# Side-chain swaps in a minibinder for a histidine phosphatase family protein

Covering a protein surface means displacing water, which pays off over nonpolar groups but is costly around charges left without partners. This site, on a histidine phosphatase family protein from a hydrothermal vent metagenome, posed both problems: acidic and basic side chains lay among exposed methionine, leucine and proline residues. All structures and binding outcomes here were computed, not measured.

Target sequence: MLNVVMVRHGQTEGNAGGLIQGQNDTPLTAEGIKDTLAKAVKLEKFKFNTVYSSDLGRAKHTLKALRGALPSLPEAVYSKHLREIDFGEYTGMKKEEIMPTILRHKADTSMKYPGGESGDDLIKRVRRFFTKCLDRHKNETVLVVSHYGVMETVIRKFTDRPADVPVTIDPEAVYQLCFDGLTSANVKVL

Starting 88-residue binder: MSEEKLKKIEKKLEKLIEKAIKKGQAKMVEALIKEVKNPEIKKLAKKVLARYLKKYGSKYEEKGKKYYKKHDDGAPPELFLLFPLLQP

Folding the sequences together gives this model.
Amino acid sequence: MLNVVMVRHGQTEGNAGGLIQGQNDTPLTAEGIKDTLAKAVKLEKFKFNTVYSSDLGRAKHTLKALRGALPSLPEAVYSKHLREIDFGEYTGMKKEEIMPTILRHKADTSMKYPGGESGDDLIKRVRRFFTKCLDRHKNETVLVVSHYGVMETVIRKFTDRPADVPVTIDPEAVYQLCFDGLTSANVKVL
Amino acid sequence: MSEEKLKKIEKKLEKLIEKAIKKGQAKMVEALIKEVKNPEIKKLAKKVLARYLKKYGSKYEEKGKKYYKKHDDGAPPELFLLFPLLQP
């Protein structure tokens, strides 16, 4: 049994501007830091054995804010497998303009963003990360700082839910997932 | 496409497009409709969108801007459900 507590990075300037970031970074906003500190309050009740984080700057900056509020957090283990999907040539474009493209790629996960990744690429690296996590951690609690696409993938692929119900990640929520094997995690939203 | 099937699709489009507009997602719905290949579905979706844009005007536009700021690569639930209806 593995208890995974997932949080998304704080709001960035790219988010505030409605831009697709993928694996390009912009700074956290003041609102992003404020919301991150609110998440830290919800995290106080956990004792984390290990902290994992995306190695992208916005995740690192979010973790720095969390550690400021929670000085007992263990040192982070950074993983490229926890990065947001690489949107390739669509990076930096306005989300509202490319929403049909995003939906097309969600409907066909074999379809690669030019210069970037496919949904299948994302699923494979997220699965690899959590398979290794389950092998390494028995009856432990881990914190994972990551991105919308990764969290959506975990909930869509590794929890017991109807396929026709859309997954929406609340960026301000803390997600607790209890794994008893990779395919049937229980989800609690804090 | 049969008239019965089109009426079923219209009912679902009305529900989802109205919800999307009330969440400030009109521009994303417009973008999606522009890429519809089936002319019967495209015409129907345009009609439904125009009806609710006339009913609500720009009332929910600021709500949409706030939504974009919070969700960097997520698809709004209404658009996720609309996509298969529009891609027959």

Each design was made from, and compared with, the best so far, called the reference. Swaps are always in the binder.

## Design 1: A31->N, H71->F, L79->M

A31 rested on target P100, H71 grazed target K95, I169 and P171, and L79 lay against target M99. If tested, this design should come out ahead of the start, so it became the reference.

N31 added a hydrogen bond to the target's E96 backbone, F71 settled against target Y148 and T168, and M79 also reached target L103. Both polar and nonpolar contacts plausibly helped, though no swap was isolated.

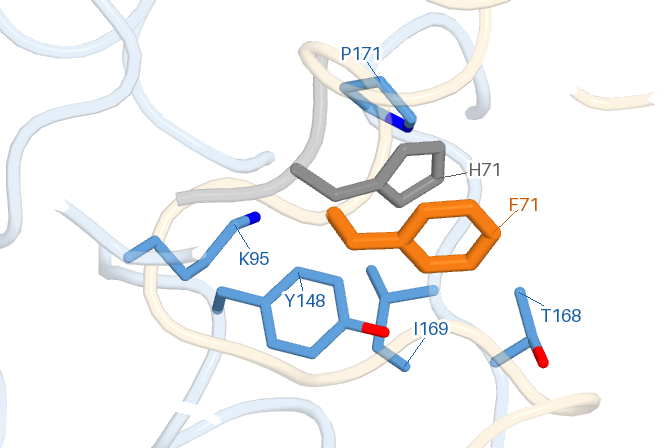
H71->F near target Y148 and T168, with the old side chain gray, the new one orange and target residues blue. These views use one predicted model apiece and draw its polar contacts as dashes; the text goes by what most predictions agree on, which may be fewer bonds.

## Design 2: M28->H, K69->L, M79->V

M28 touched target E96 and M99, K69 touched target A16, and M79 covered target M99 and L103. The predicted binding call was a large loss.

No reliable pose emerged. Replacing long, flexible methionines with a polar ring and a short, branched chain may have uncovered target M99.

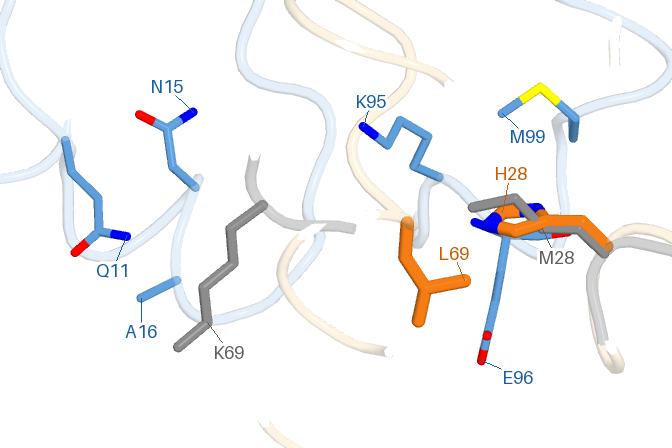
K69->L and M28->H, laid onto the reference pose, near target A16, E96 and M99.

## Design 3: E35->W, D73->N, A75->V

E35 touched target P100 and formed a salt bridge with target R104. D73 hydrogen-bonded to the target's Q21 and G22 backbone, close to the like-charged target E84. A75 touched target M99. According to the prediction, these swaps made the binder far worse at holding the target.

W35 kept only the proline contact, N73 traded the backbone bonds for one to target E84, and V75 additionally reached target L103. The lost polar interactions probably outweighed the extra packing.

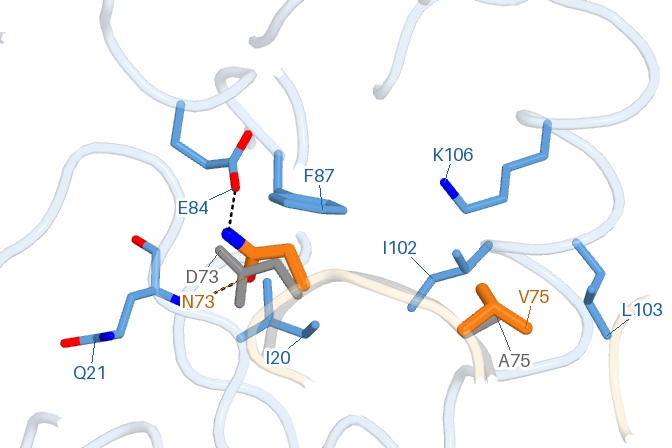
D73->N and A75->V near target Q21, E84, F87 and L103.

## Design 4: K70->Y, D73->E, L81->Q

K70 lay on target P171, D73 held the target's Q21 and G22 backbone, and L81 touched target P166. Modelling suggested that the swaps left binding about as it was, and the reference stayed.

Y70 kept the proline contact, while Q81 found no lasting partner. E73 lost the backbone bonds but remained beside target E84 and F87. Those bonds therefore seemed dispensable, at least with an acid retained.

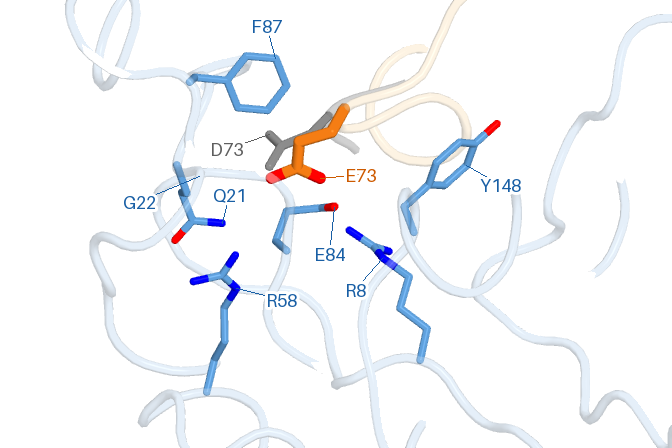
D73->E near target Q21, G22, R58, E84 and F87.

## Design 5: E40->K, K69->E, M79->L

E40 had no persistent target contact, K69 touched target A16, and M79 covered target M99 and L103. This design versus the reference: they were predicted to bind about the same, so nothing carried forward.

K40 stayed off the interface, E69 only brushed the target, and L79 kept both of methionine's partners. Leucine appeared an adequate substitute at 79.

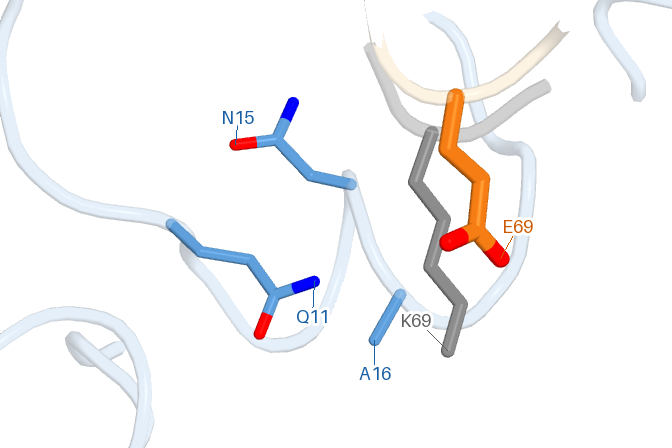
K69->E near target Q11, N15 and A16.

## Design 6: L32->F, Y68->K, F83->E

L32 sat on target P100 and L103, Y68 had contacts and hydrogen bonds with target K95 and E96, and F83 lay over target L103 and R104. Of the two, the better predicted binder was the reference, by far.

The model could not place the variant with confidence. Crowding at 32, or a charge beside target L103, could have disrupted the nonpolar patch.

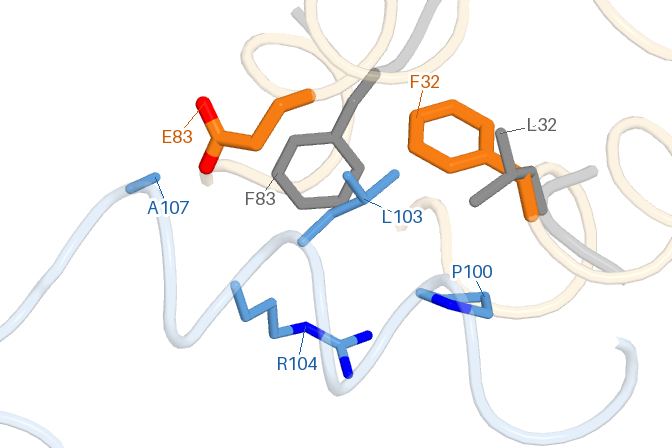
F83->E and L32->F near target P100, L103 and R104.

## Design 7: N31->A, L32->P, F71->L

N31 bonded to the target's E96 backbone, L32 covered target P100 and L103, and F71 met target Y148 and T168. In a test, this design would be expected to fall far behind the reference.

Its pose was uncertain. Proline probably distorted the binder's second helix, while the other swaps removed a hydrogen-bonding amide and an aromatic ring.

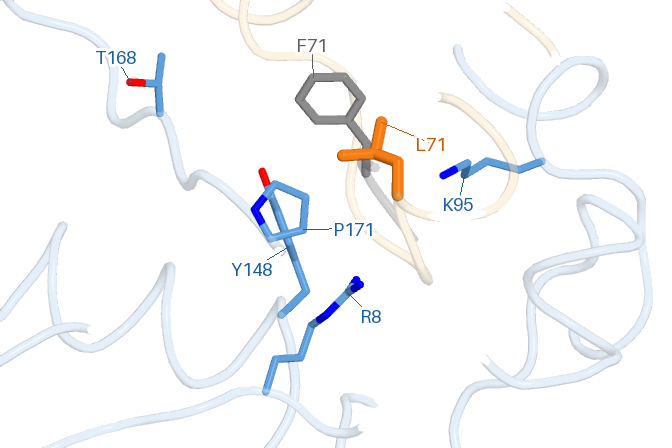
F71->L near target Y148, T168 and P171.

## Design 8: N31->D

N31 touched target P100 and hydrogen-bonded to the target's E96 backbone. The computed call for this swap was a loss.

D31 barely reached either residue. Aspartate matches asparagine's size but cannot donate a side-chain hydrogen bond, and it brought negative charge near target E96. This lone swap suggested that the neutral amide mattered.

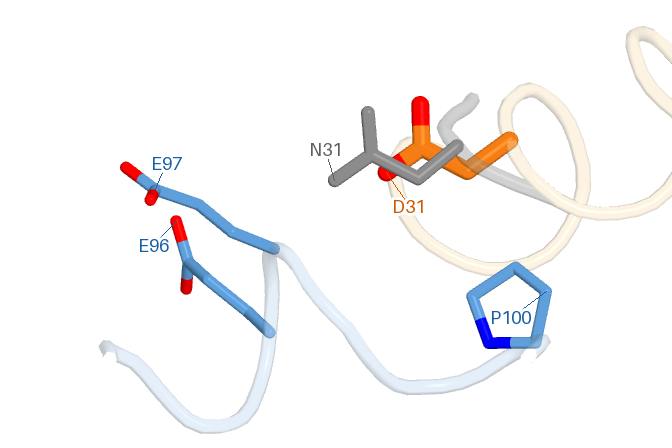
N31->D near target E96, E97 and P100.

## Design 9: G74->T, P77->V, F83->L

G74 bonded through its backbone to target K95, P77 skimmed target P166 and T168, and F83 covered target L103 and R104. The prediction had these swaps making the binder much worse at holding the target.

No dependable complex formed in the model. Glycine and proline have unusual backbone preferences, so replacing them may have reshaped the binder's loop and the start of the next helix.

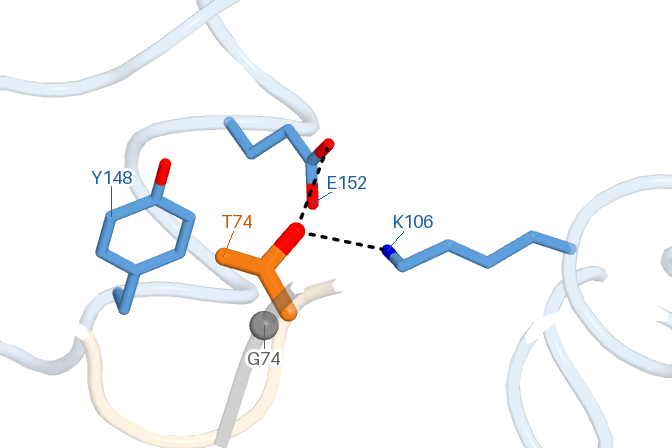
G74->T near target K106, Y148 and E152.

## Design 10: Y68->F, P76->D, M79->A

Y68 hydrogen-bonded to target K95 and E96, P76 grazed target M99, and M79 covered target M99 and L103. Together, the swaps sharply weakened predicted binding.

F68 lost its hydrogen bonds, and A79 fell out of contact. D76 gained a salt bridge with target K106 but sat near the negative target E152. That mixed charge environment probably could not repay the lost packing.

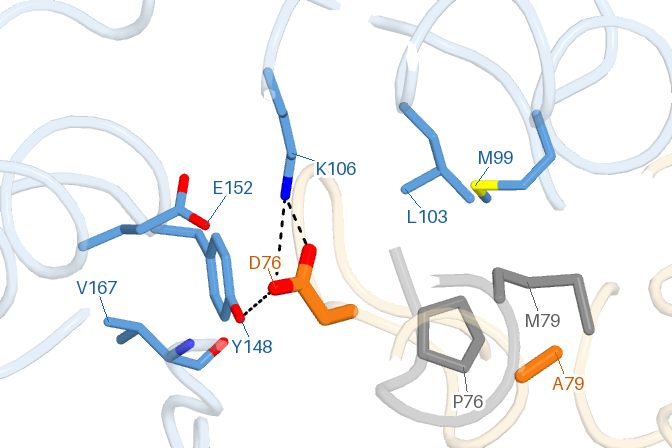
P76->D and M79->A near target M99, L103, K106 and E152.

## Design 11: D72->G

D72 formed a salt bridge with target R8, hydrogen-bonded to target H9, N15 and K95, and touched target Y148, with the like-charged target E84 nearby. So, this design versus the reference: the variant was predicted to bind tighter, and it became the reference.

G72 kept only the backbone bond to target K95. Elsewhere, binder M28 reached target K95 and binder F71 reached target P171. Glycine may have relieved repulsion or loop strain, or avoided the cost of burying a charge.

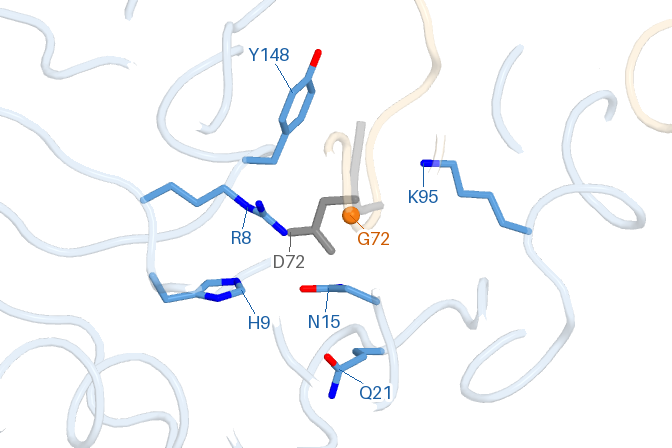
D72->G near target R8, H9, N15 and K95.

## Design 12: L32->F, F71->W, D73->I

L32 covered target P100 and L103, and F71 touched target Y148 and P171. D73 held the target's Q21 and G22 backbone and now also paired with target R58. Between this design and the reference, the prediction strongly favored the reference.

The binder's placement was unresolved. Larger rings may have crowded the interface, and isoleucine offered nothing to the polar groups around 73.

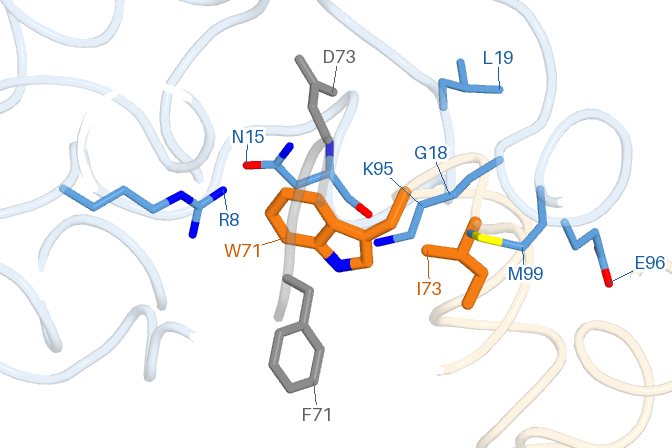
D73->I and F71->W, laid onto the reference pose, with target R8, N15, K95 and M99 drawn.

## Design 13: Y68->A, K69->S, F83->Y

Y68 now made only a backbone bond to target K95. K69 touched target A16 and G18, bonding to the former's backbone, and F83 lay across target L103, R104 and A107. If tested, this design should finish ahead of the reference, which it therefore replaced.

A68 kept the backbone bond, S69 made only glancing contact, and Y83 kept the same partners. Binder L32 gained target M99, while binder D73 lost its salt bridge. These contacts did not clearly explain the gain.

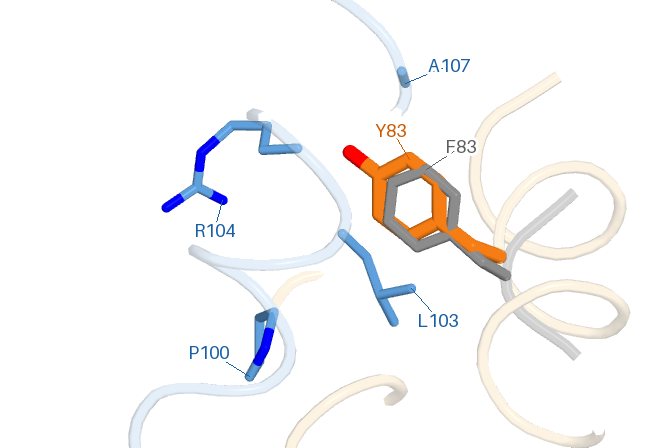
F83->Y near target L103, R104 and A107.

## Design 14: N31->Y, E35->I, P77->F

N31 bonded to the target's E96 backbone, E35 paired with target R104, and P77 rested on target P166 and T168. The binding call was a predicted loss.

Y31 spread over target E96, E97 and P100 without the hydrogen bond, I35 touched only target P100, and F77 kept proline's partners. Added bulk apparently could not replace the polar links.

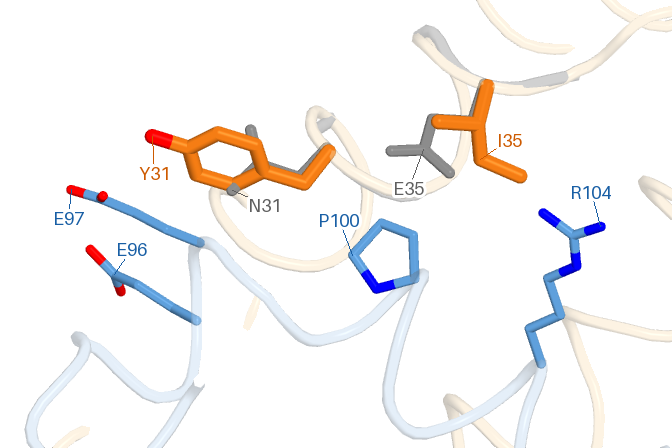
N31->Y and E35->I near target E96, E97, P100 and R104.

## Design 15: K27->R, F71->W, D73->F

K27 touched target E96, F71 met target Y148 and T168, and D73 bonded to the target's Q21 and G22 backbone. By the prediction, the swaps left the binder far worse at holding the target.

R27 gained salt bridges with target E96 and E97, and W71 added target I169 and P171. F73 lost the backbone bonds and lay against target E84, F87 and K106. A ring among those charges may have cost more than the new contacts returned.

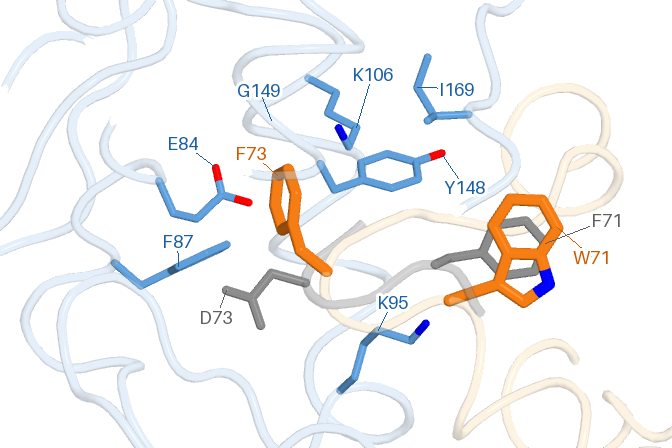
D73->F and F71->W near target E84, F87, K106 and Y148.

## Design 16: N31->S, L32->K, F71->I

N31 bonded to the target's E96 backbone, L32 covered target M99, P100 and L103, and F71 met target Y148 and T168. These swaps greatly weakened computed binding.

No convincing pose was found. Lysine on the nonpolar patch was a likely culprit, though the other swaps could have contributed.

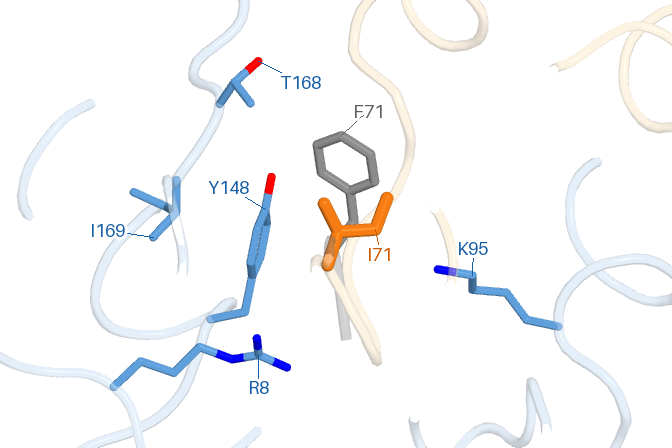
F71->I near target Y148, T168 and I169.

## What the target wants

Design 13 was the overall best, with a confidently modelled interface and predicted binding far better than the start. It carried A31->N, Y68->A, K69->S, H71->F, D72->G, L79->M and F83->Y.

Final binder: MSEEKLKKIEKKLEKLIEKAIKKGQAKMVENLIKEVKNPEIKKLAKKVLARYLKKYGSKYEEKGKKYASKFGDGAPPEMFLLYPLLQP

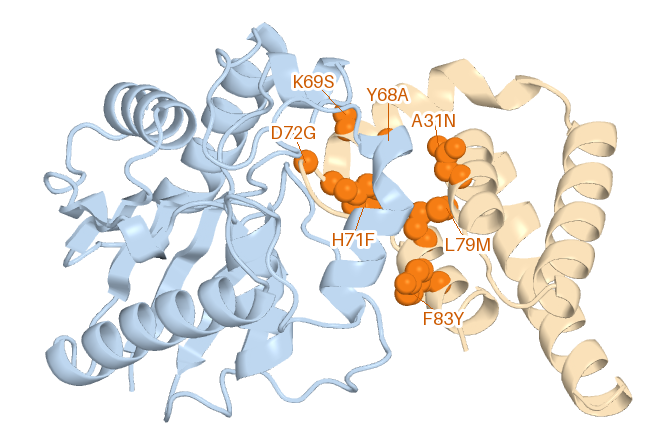
The final complex, with the target pale blue, the binder pale orange and side chains that differ from the start as orange spheres.

The predictions favored nonpolar cover for target M99, P100 and L103, supplied by binder M28, L32, methionine or leucine at 79, and an aromatic ring at 83. Along that patch's edge, they favored binder N31 donating to the target's E96 backbone and binder E35 pairing with target R104.

Around the binder's loop, they favored F71 against target Y148 and T168, glycines at 72 and 74 for backbone bonds to target K95, and an acid at 73. Binder P77, F80 and L81 covered target P166, though 81 tolerated glutamine, and 68 and 69 could be small.

The predictions argued against aspartate at binder 31 or 72, the only preferences isolated by single swaps. More tentatively, they disfavored replacing L32 or F71, shortening 79, putting a charge at 83, and making 35 or 73 nonpolar.